User: The target is protein-L-isoaspartate O-methyltransferase: MEKEKQNLLESLRNSEFSEQIISAFEKVPRENFVPDHLKSYAYEDIALPIESGSTISQPHTVAFMLKLLDPKQNQKILEIGSGSGYALSLLSEVIKSGSVYGLEINSRLAVKSKSLLSKDSNICIFNKSGFSGLPDFAPFDRILFSASCQDMRIPYNLLEQLKDPGILVVPVKSSIFKVTKENGKTTEEEFPGFAFVPLRKEE

The starting design is a 74-residue minibinder: MEEEENERIAQRLLWELFELIFYGTAEDEEEFERKARLLIKYTKDPNLRRIGRKMLRDVERQGPSIFGKNAERQ

Co-folded model of the target and the binder:
Amino acid sequence: MEKEKQNLLESLRNSEFSEQIISAFEKVPRENFVPDHLKSYAYEDIALPIESGSTISQPHTVAFMLKLLDPKQNQKILEIGSGSGYALSLLSEVIKSGSVYGLEINSRLAVKSKSLLSKDSNICIFNKSGFSGLPDFAPFDRILFSASCQDMRIPYNLLEQLKDPGILVVPVKSSIFKVTKENGKTTEEEFPGFAFVPLRKEE
Amino acid sequence: MEEEENERIAQRLLWELFELIFYGTAEDEEEFERKARLLIKYTKDPNLRRIGRKMLRDVERQGPSIFGKNAERQ
């Protein structure tokens, strides 16, 4: 397992991810977010199933989304579809004294991830749908969608909860979109060519 | 099968294999081995082939204890 972890970290370095991102992957034990019988595959660069028909994303995909999100120390970040809590933990390592909020509609995952991350005071997890965001804690410096959307309309209804300047990252079909808000203007950048593991239907 | 379909088949097999590890029981061992061999045969990705070979070694060494027996999703 340690060999597989080092192989993954080297692969991420070869893909030219920043040392800040690499350090987060090194410090967060991905195996703790993977079901027991799948732990020996934790550091394979693939997505894995978790409880309730949900998924823990492929490490390279997560790293790329974090690169686009460009989180900074002391920021306030919202993750929609926080799942196992793996991306929340990575973000917590990057932001240090900031705050990371996770929305997870599946109650079993929300309870399990809350328990797993209970000692990280920077992380708050709510068992709710992500479609309305989290207005009581808005605005956010960064918004990350960890579940694929059917179209851009869903992410756009959350733009009022994004700070100016701010960045929102969302997978839509086979692409990842980076949405940047600055000076009252919103711009989009599409990054195609991502293969996503089939997602189960939402409840 | 068409070349464009082989990648889809390999990804589907890989996912089904992980679901068998998560949800499966001893009754699924033969299906697991068959799917792992098919993954190795159809994939052009050396990483997926290595994973399939690991799956076969793990079931050979550990038998049905590789299966998690988790509740079926609904």

How does it sit on the target?

Expert: The structures and binding effects described here are all model predictions, not experimental results. From binder helix 1, Trp15, Phe18, Ile21 and Phe22 cover a largely hydrophobic patch that includes target Leu38, Tyr41, Ile46, Leu48 and Pro49. From helix 3, Ile51, Lys54, Met55 and Asp58 surround target Tyr41, while Arg50 forms a salt bridge with target Glu44. Binder loop residues Ser65 and Phe67 make backbone hydrogen bonds to target His37.

User: What does Asp58→Tyr + Ser65→Tyr do to the binder?

Expert: The calculation disfavors it. Tyr58 lies against target Ser40 and Tyr41 but gives up aspartate's hydrogen bond to Tyr41, and Tyr65 only grazes target His37, losing the backbone bond. Binder Lys54 gains a salt bridge to target Glu44, apparently too little compensation. The starting sequence remains the working design.

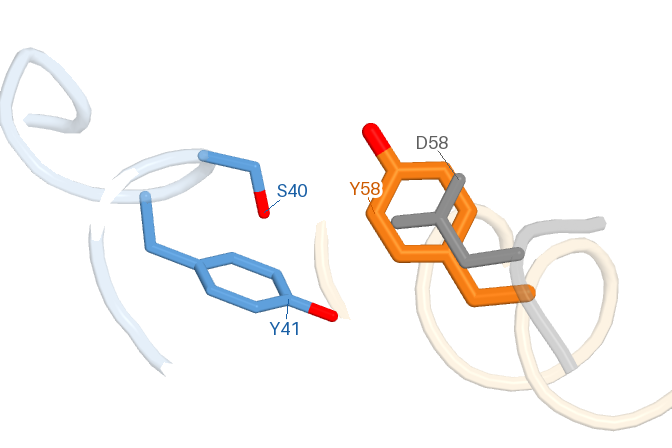
Asp58→Tyr beside target Ser40 and Tyr41, with the old side chain gray, the new one orange and target residues blue. Dashes in these pictures mark polar contacts in a single prediction; some don't hold up in repeat predictions, and the text doesn't count them.

User: And Leu14→Phe + Phe22→Tyr, in helix 1?

Expert: This pair is predicted to be harmful. Phe14 rests on target Ile46, which leucine hardly reached, but Tyr22 keeps only target Pro35 and Ile50, losing Leu38 and Glu51. Either substitution could be responsible.

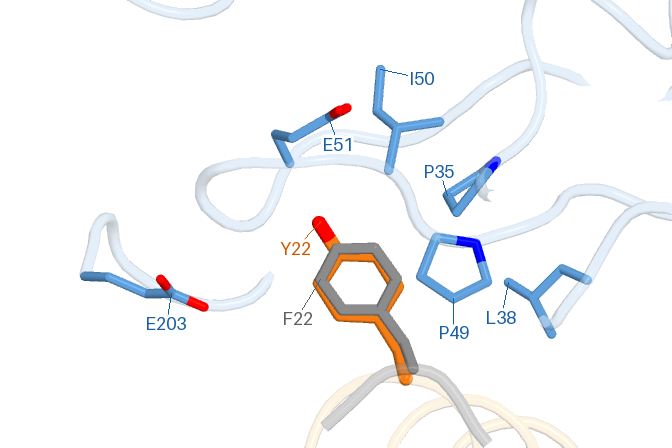
Phe22→Tyr among target Pro35, Leu38, Ile50 and Glu51.

User: What about Phe67→His in the loop?

Expert: It is predicted to destabilize the complex. The backbone hydrogen bond to target His37 gives way to a glancing contact, suggesting that the side chain helps position the loop.

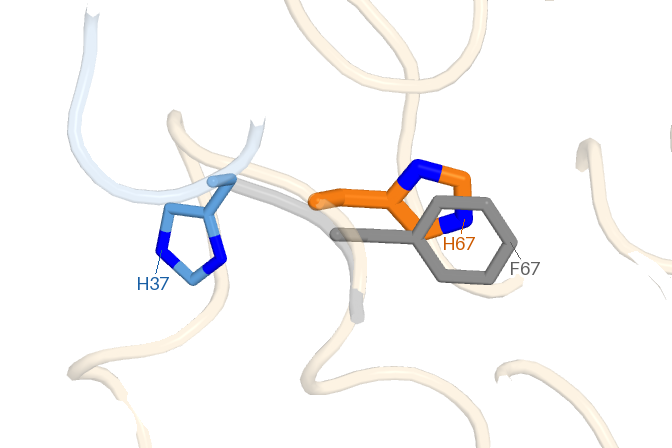
Phe67→His near target His37.

User: How does Arg50→Asn + Phe67→Ser fare?

Expert: It is strongly disfavored by the calculation, and no reliable pose emerges. Short, neutral asparagine cannot reproduce the salt bridge to target Glu44, and serine may unsettle the loop at target His37, but their effects cannot be separated.

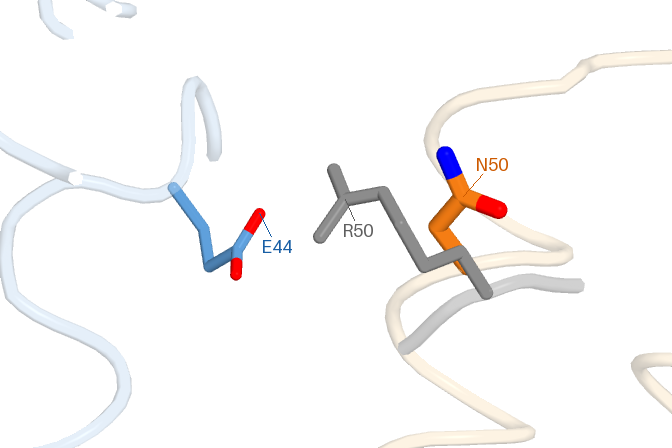
Arg50→Asn near target Glu44.

User: Met55→Ile + Gly68→Asn?

Expert: The predicted effect is harmful. Position 55 still meets target Tyr41, and loop position 68 still skims target His37. Elsewhere, binder Leu14 gains target Ile46, but binder Ile21 and Ile51 lose target Tyr41, and binder Phe22 loses target Leu38. The pair may shift how the helices sit.

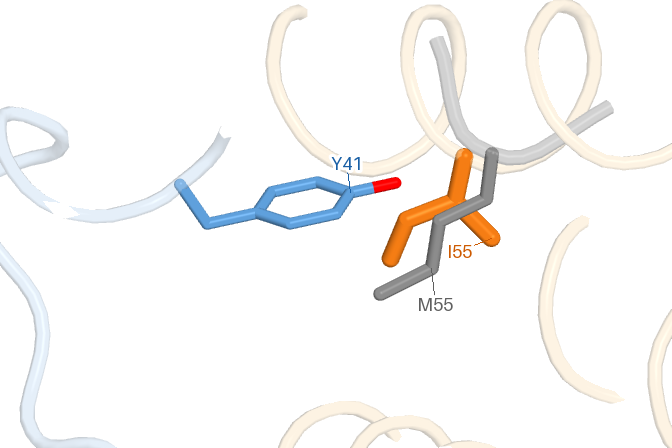
Met55→Ile beside target Tyr41.

User: What happens with Phe18→Asn?

Expert: It is predicted to destabilize the complex greatly. Phe18 reaches from helix 1 across target Leu38, Tyr41, Ile46, Leu48 and Pro49; with asparagine, the binder cannot be placed confidently. A small polar amide probably leaves this hydrophobic center poorly covered.

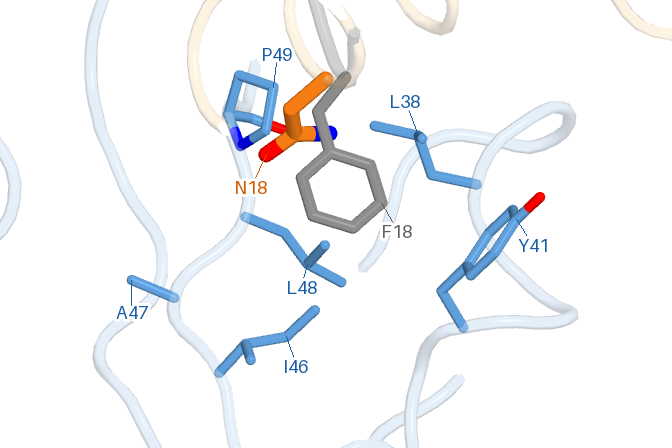
Phe18→Asn laid onto the earlier design's pose, with target Leu38, Tyr41, Ile46 and Pro49.

User: And Phe18→Trp + Ile51→Arg?

Expert: The calculation strongly disfavors this design and finds no dependable pose. Tryptophan may be too bulky for phenylalanine's site, while arginine brings charge where isoleucine lay against target Tyr41, Glu44 and Ile46. Either could spoil the fit.

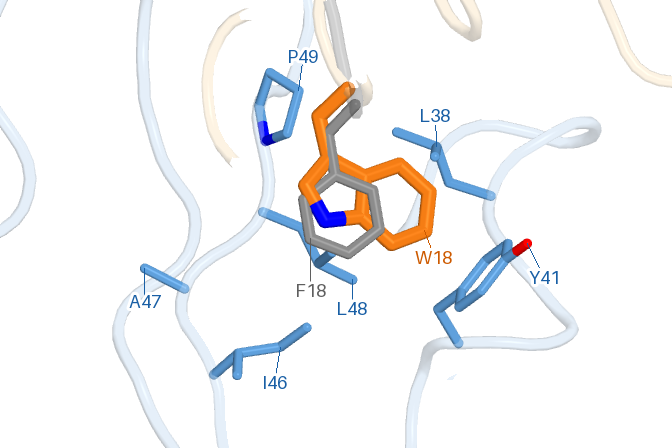
Phe18→Trp laid onto the earlier design's pose, with target Leu38, Tyr41, Ile46 and Pro49.

User: What about Leu38→Glu, in the binder's own helix 2?

Expert: It is predicted to be helpful. Neither side chain touches the target consistently, so the contacts do not explain the gain. Glu38 joins the working design.

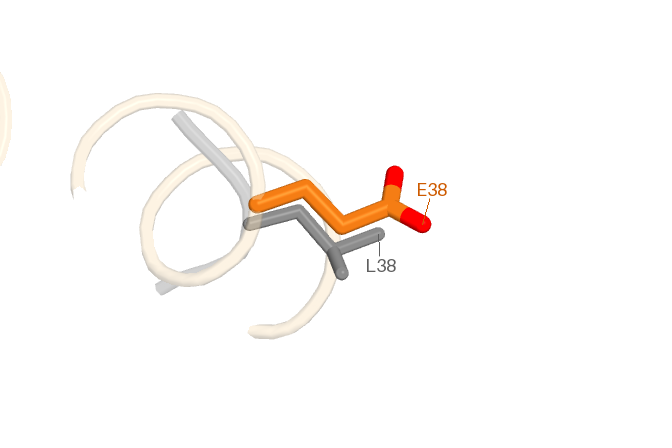
Binder Leu38→Glu, with no target residue close enough to draw.

User: How about Ile51→His + Asp58→Leu, in helix 3?

Expert: That is predicted to be very harmful, leaving the pose uncertain. Histidine puts a polar ring where isoleucine met target Tyr41 and Ile46, and leucine cannot make aspartate's hydrogen bond to Tyr41. Both mismatches could contribute.

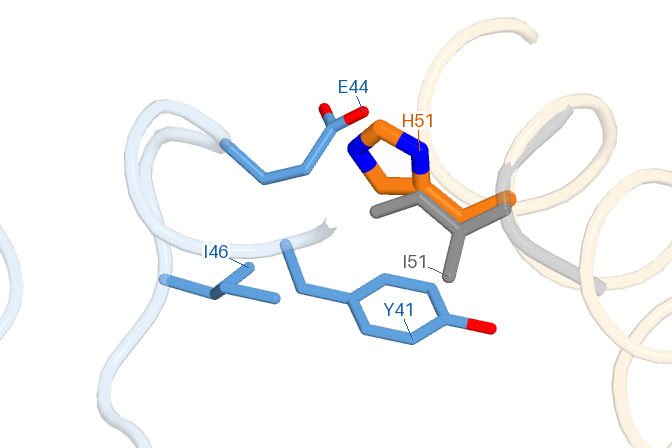
Ile51→His laid onto the earlier design's pose, with target Tyr41, Glu44 and Ile46.

User: Leu14→Ala + Met55→Ser?

Expert: The pair is disfavored by the calculation. Position 14 stays at the fringe of target Ile46. Ser55 hydrogen-bonds to target Tyr41 in place of methionine's packing, so the new bond may not repay the lost nonpolar surface, although Ala14 could also matter.

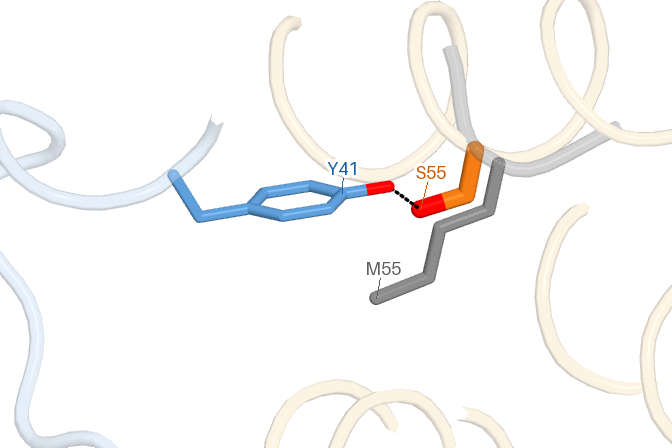
Met55→Ser beside target Tyr41.

User: What does Phe22→Tyr + Leu48→Phe do to the binder?

Expert: Together they are predicted to stabilize the complex. In helix 3, binder Phe48 brushes target Ile46, whereas leucine had no lasting contact; binder Ile51 meanwhile loses Ile46. Tyr22 keeps target Pro35, Leu38 and Ile50 but loses Glu51. These changes do not clearly explain the gain, and Tyr22 was disfavored alongside Phe14, so neither substitution earns individual credit. Both join Glu38 in the working design.

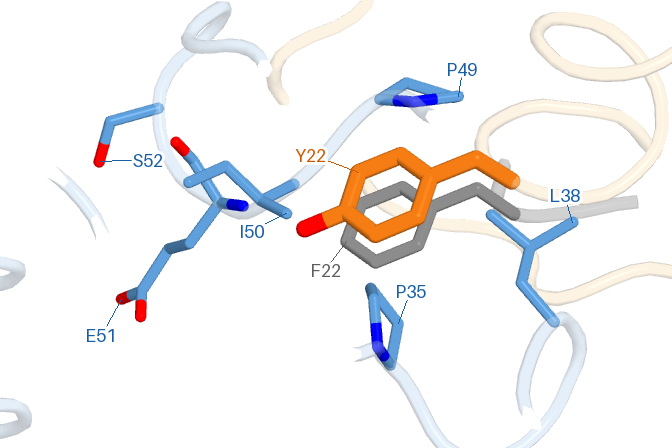
Phe22→Tyr among target Pro35, Leu38, Ile50 and Glu51.

User: And Gly68→Lys in the loop?

Expert: The calculation strongly disfavors it. Lysine presses against target His37, which glycine only skimmed, and binder Tyr22 loses target Leu38. The added bulk may nudge the binder out of position.

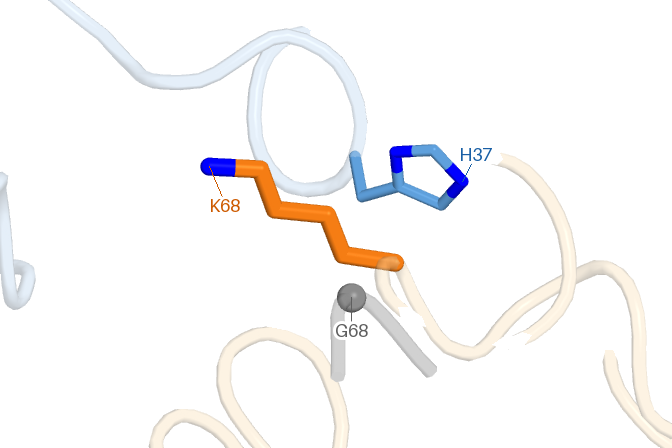
Gly68→Lys beside target His37.

User: What about Gly68→Ala?

Expert: This too is predicted to be very harmful. Alanine also rests against target His37, with no losses elsewhere. Since even a methyl group is costly, the loop may need glycine's small size or backbone freedom.

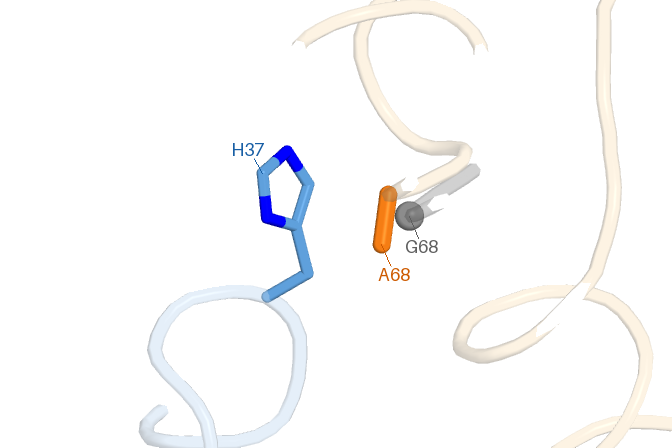
Gly68→Ala beside target His37.

User: How does Trp15→Glu in helix 1 fare?

Expert: It is predicted to destabilize the complex. Tryptophan covers target Ala47, Leu48, Pro49 and Thr55, whereas glutamate finds no lasting partner. A carboxylate is probably a poor match for this mostly nonpolar surface.

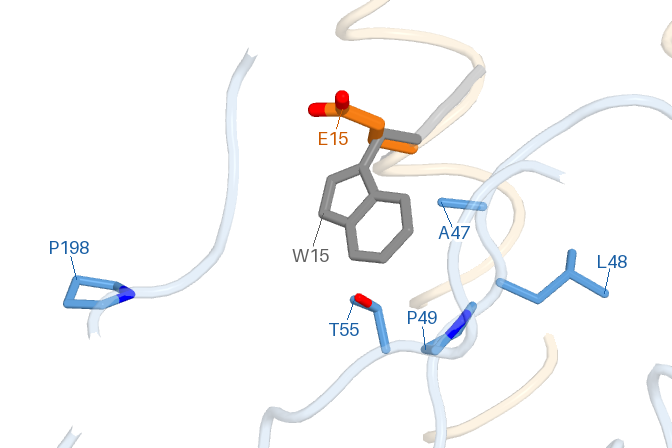
Trp15→Glu near target Ala47, Leu48, Pro49 and Thr55.

User: And Arg8→Met + Gly68→Lys?

Expert: This design is heavily disfavored by the calculation. Position 8, in helix 1, has no consistent target contact either way. Lys68 again leans on target His37 while binder Tyr22 loses target Leu38. Lys68 alone behaved similarly, so it probably accounts for the loss.

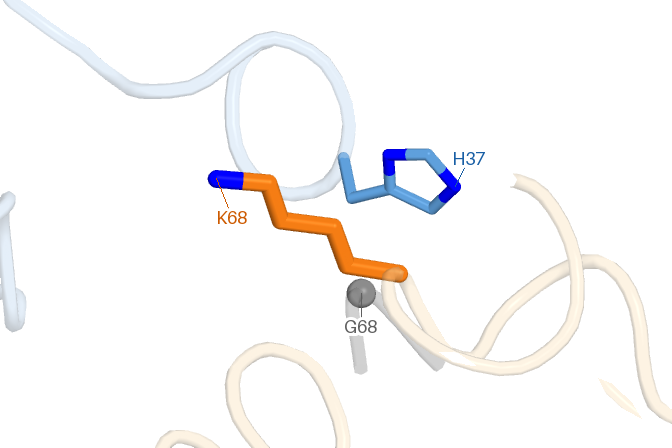
Gly68→Lys near target His37.

User: Which design comes out best?

Expert: The calculation favors Phe22→Tyr + Leu38→Glu + Leu48→Phe, by a wide margin over the start and with a confidently predicted interface. Its sequence is: MEEEENERIAQRLLWELFELIYYGTAEDEEEFERKARELIKYTKDPNFRRIGRKMLRDVERQGPSIFGKNAERQ

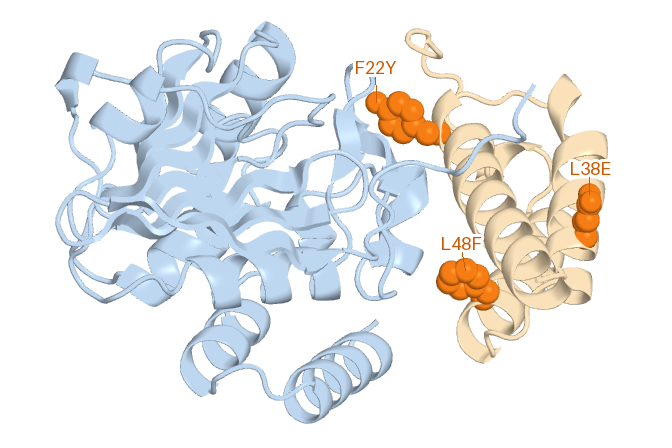
The final complex, with the target pale blue, the binder pale orange and side chains that differ from the start as orange spheres.

User: So what does this target want from a binder?

Expert: The predictions favor an aromatic and aliphatic face on binder helix 1. Phe18 sits at the center of the hydrophobic patch, Trp15 covers target Ala47 through Pro49, Ile21 meets target His37, Leu38 and Tyr41, and an aromatic ring at 22 lies over target Pro35, Leu38 and Ile50. On helix 3, they favor keeping nonpolar Ile51 and Met55 against target Tyr41, positive Arg50 opposite target Glu44, and Lys54 hydrogen-bonded to target Ser40. Of these positions, only 15 and 18 were changed alone, so the others are less certain. Binder Glu38 is also favored, as is Phe48 paired with Tyr22, for reasons the contacts leave open.

The predictions argue against trading the rings at binder positions 15, 18 and 67 for polar side chains, and against replacing Gly68, even when a side chain there adds contact with target His37.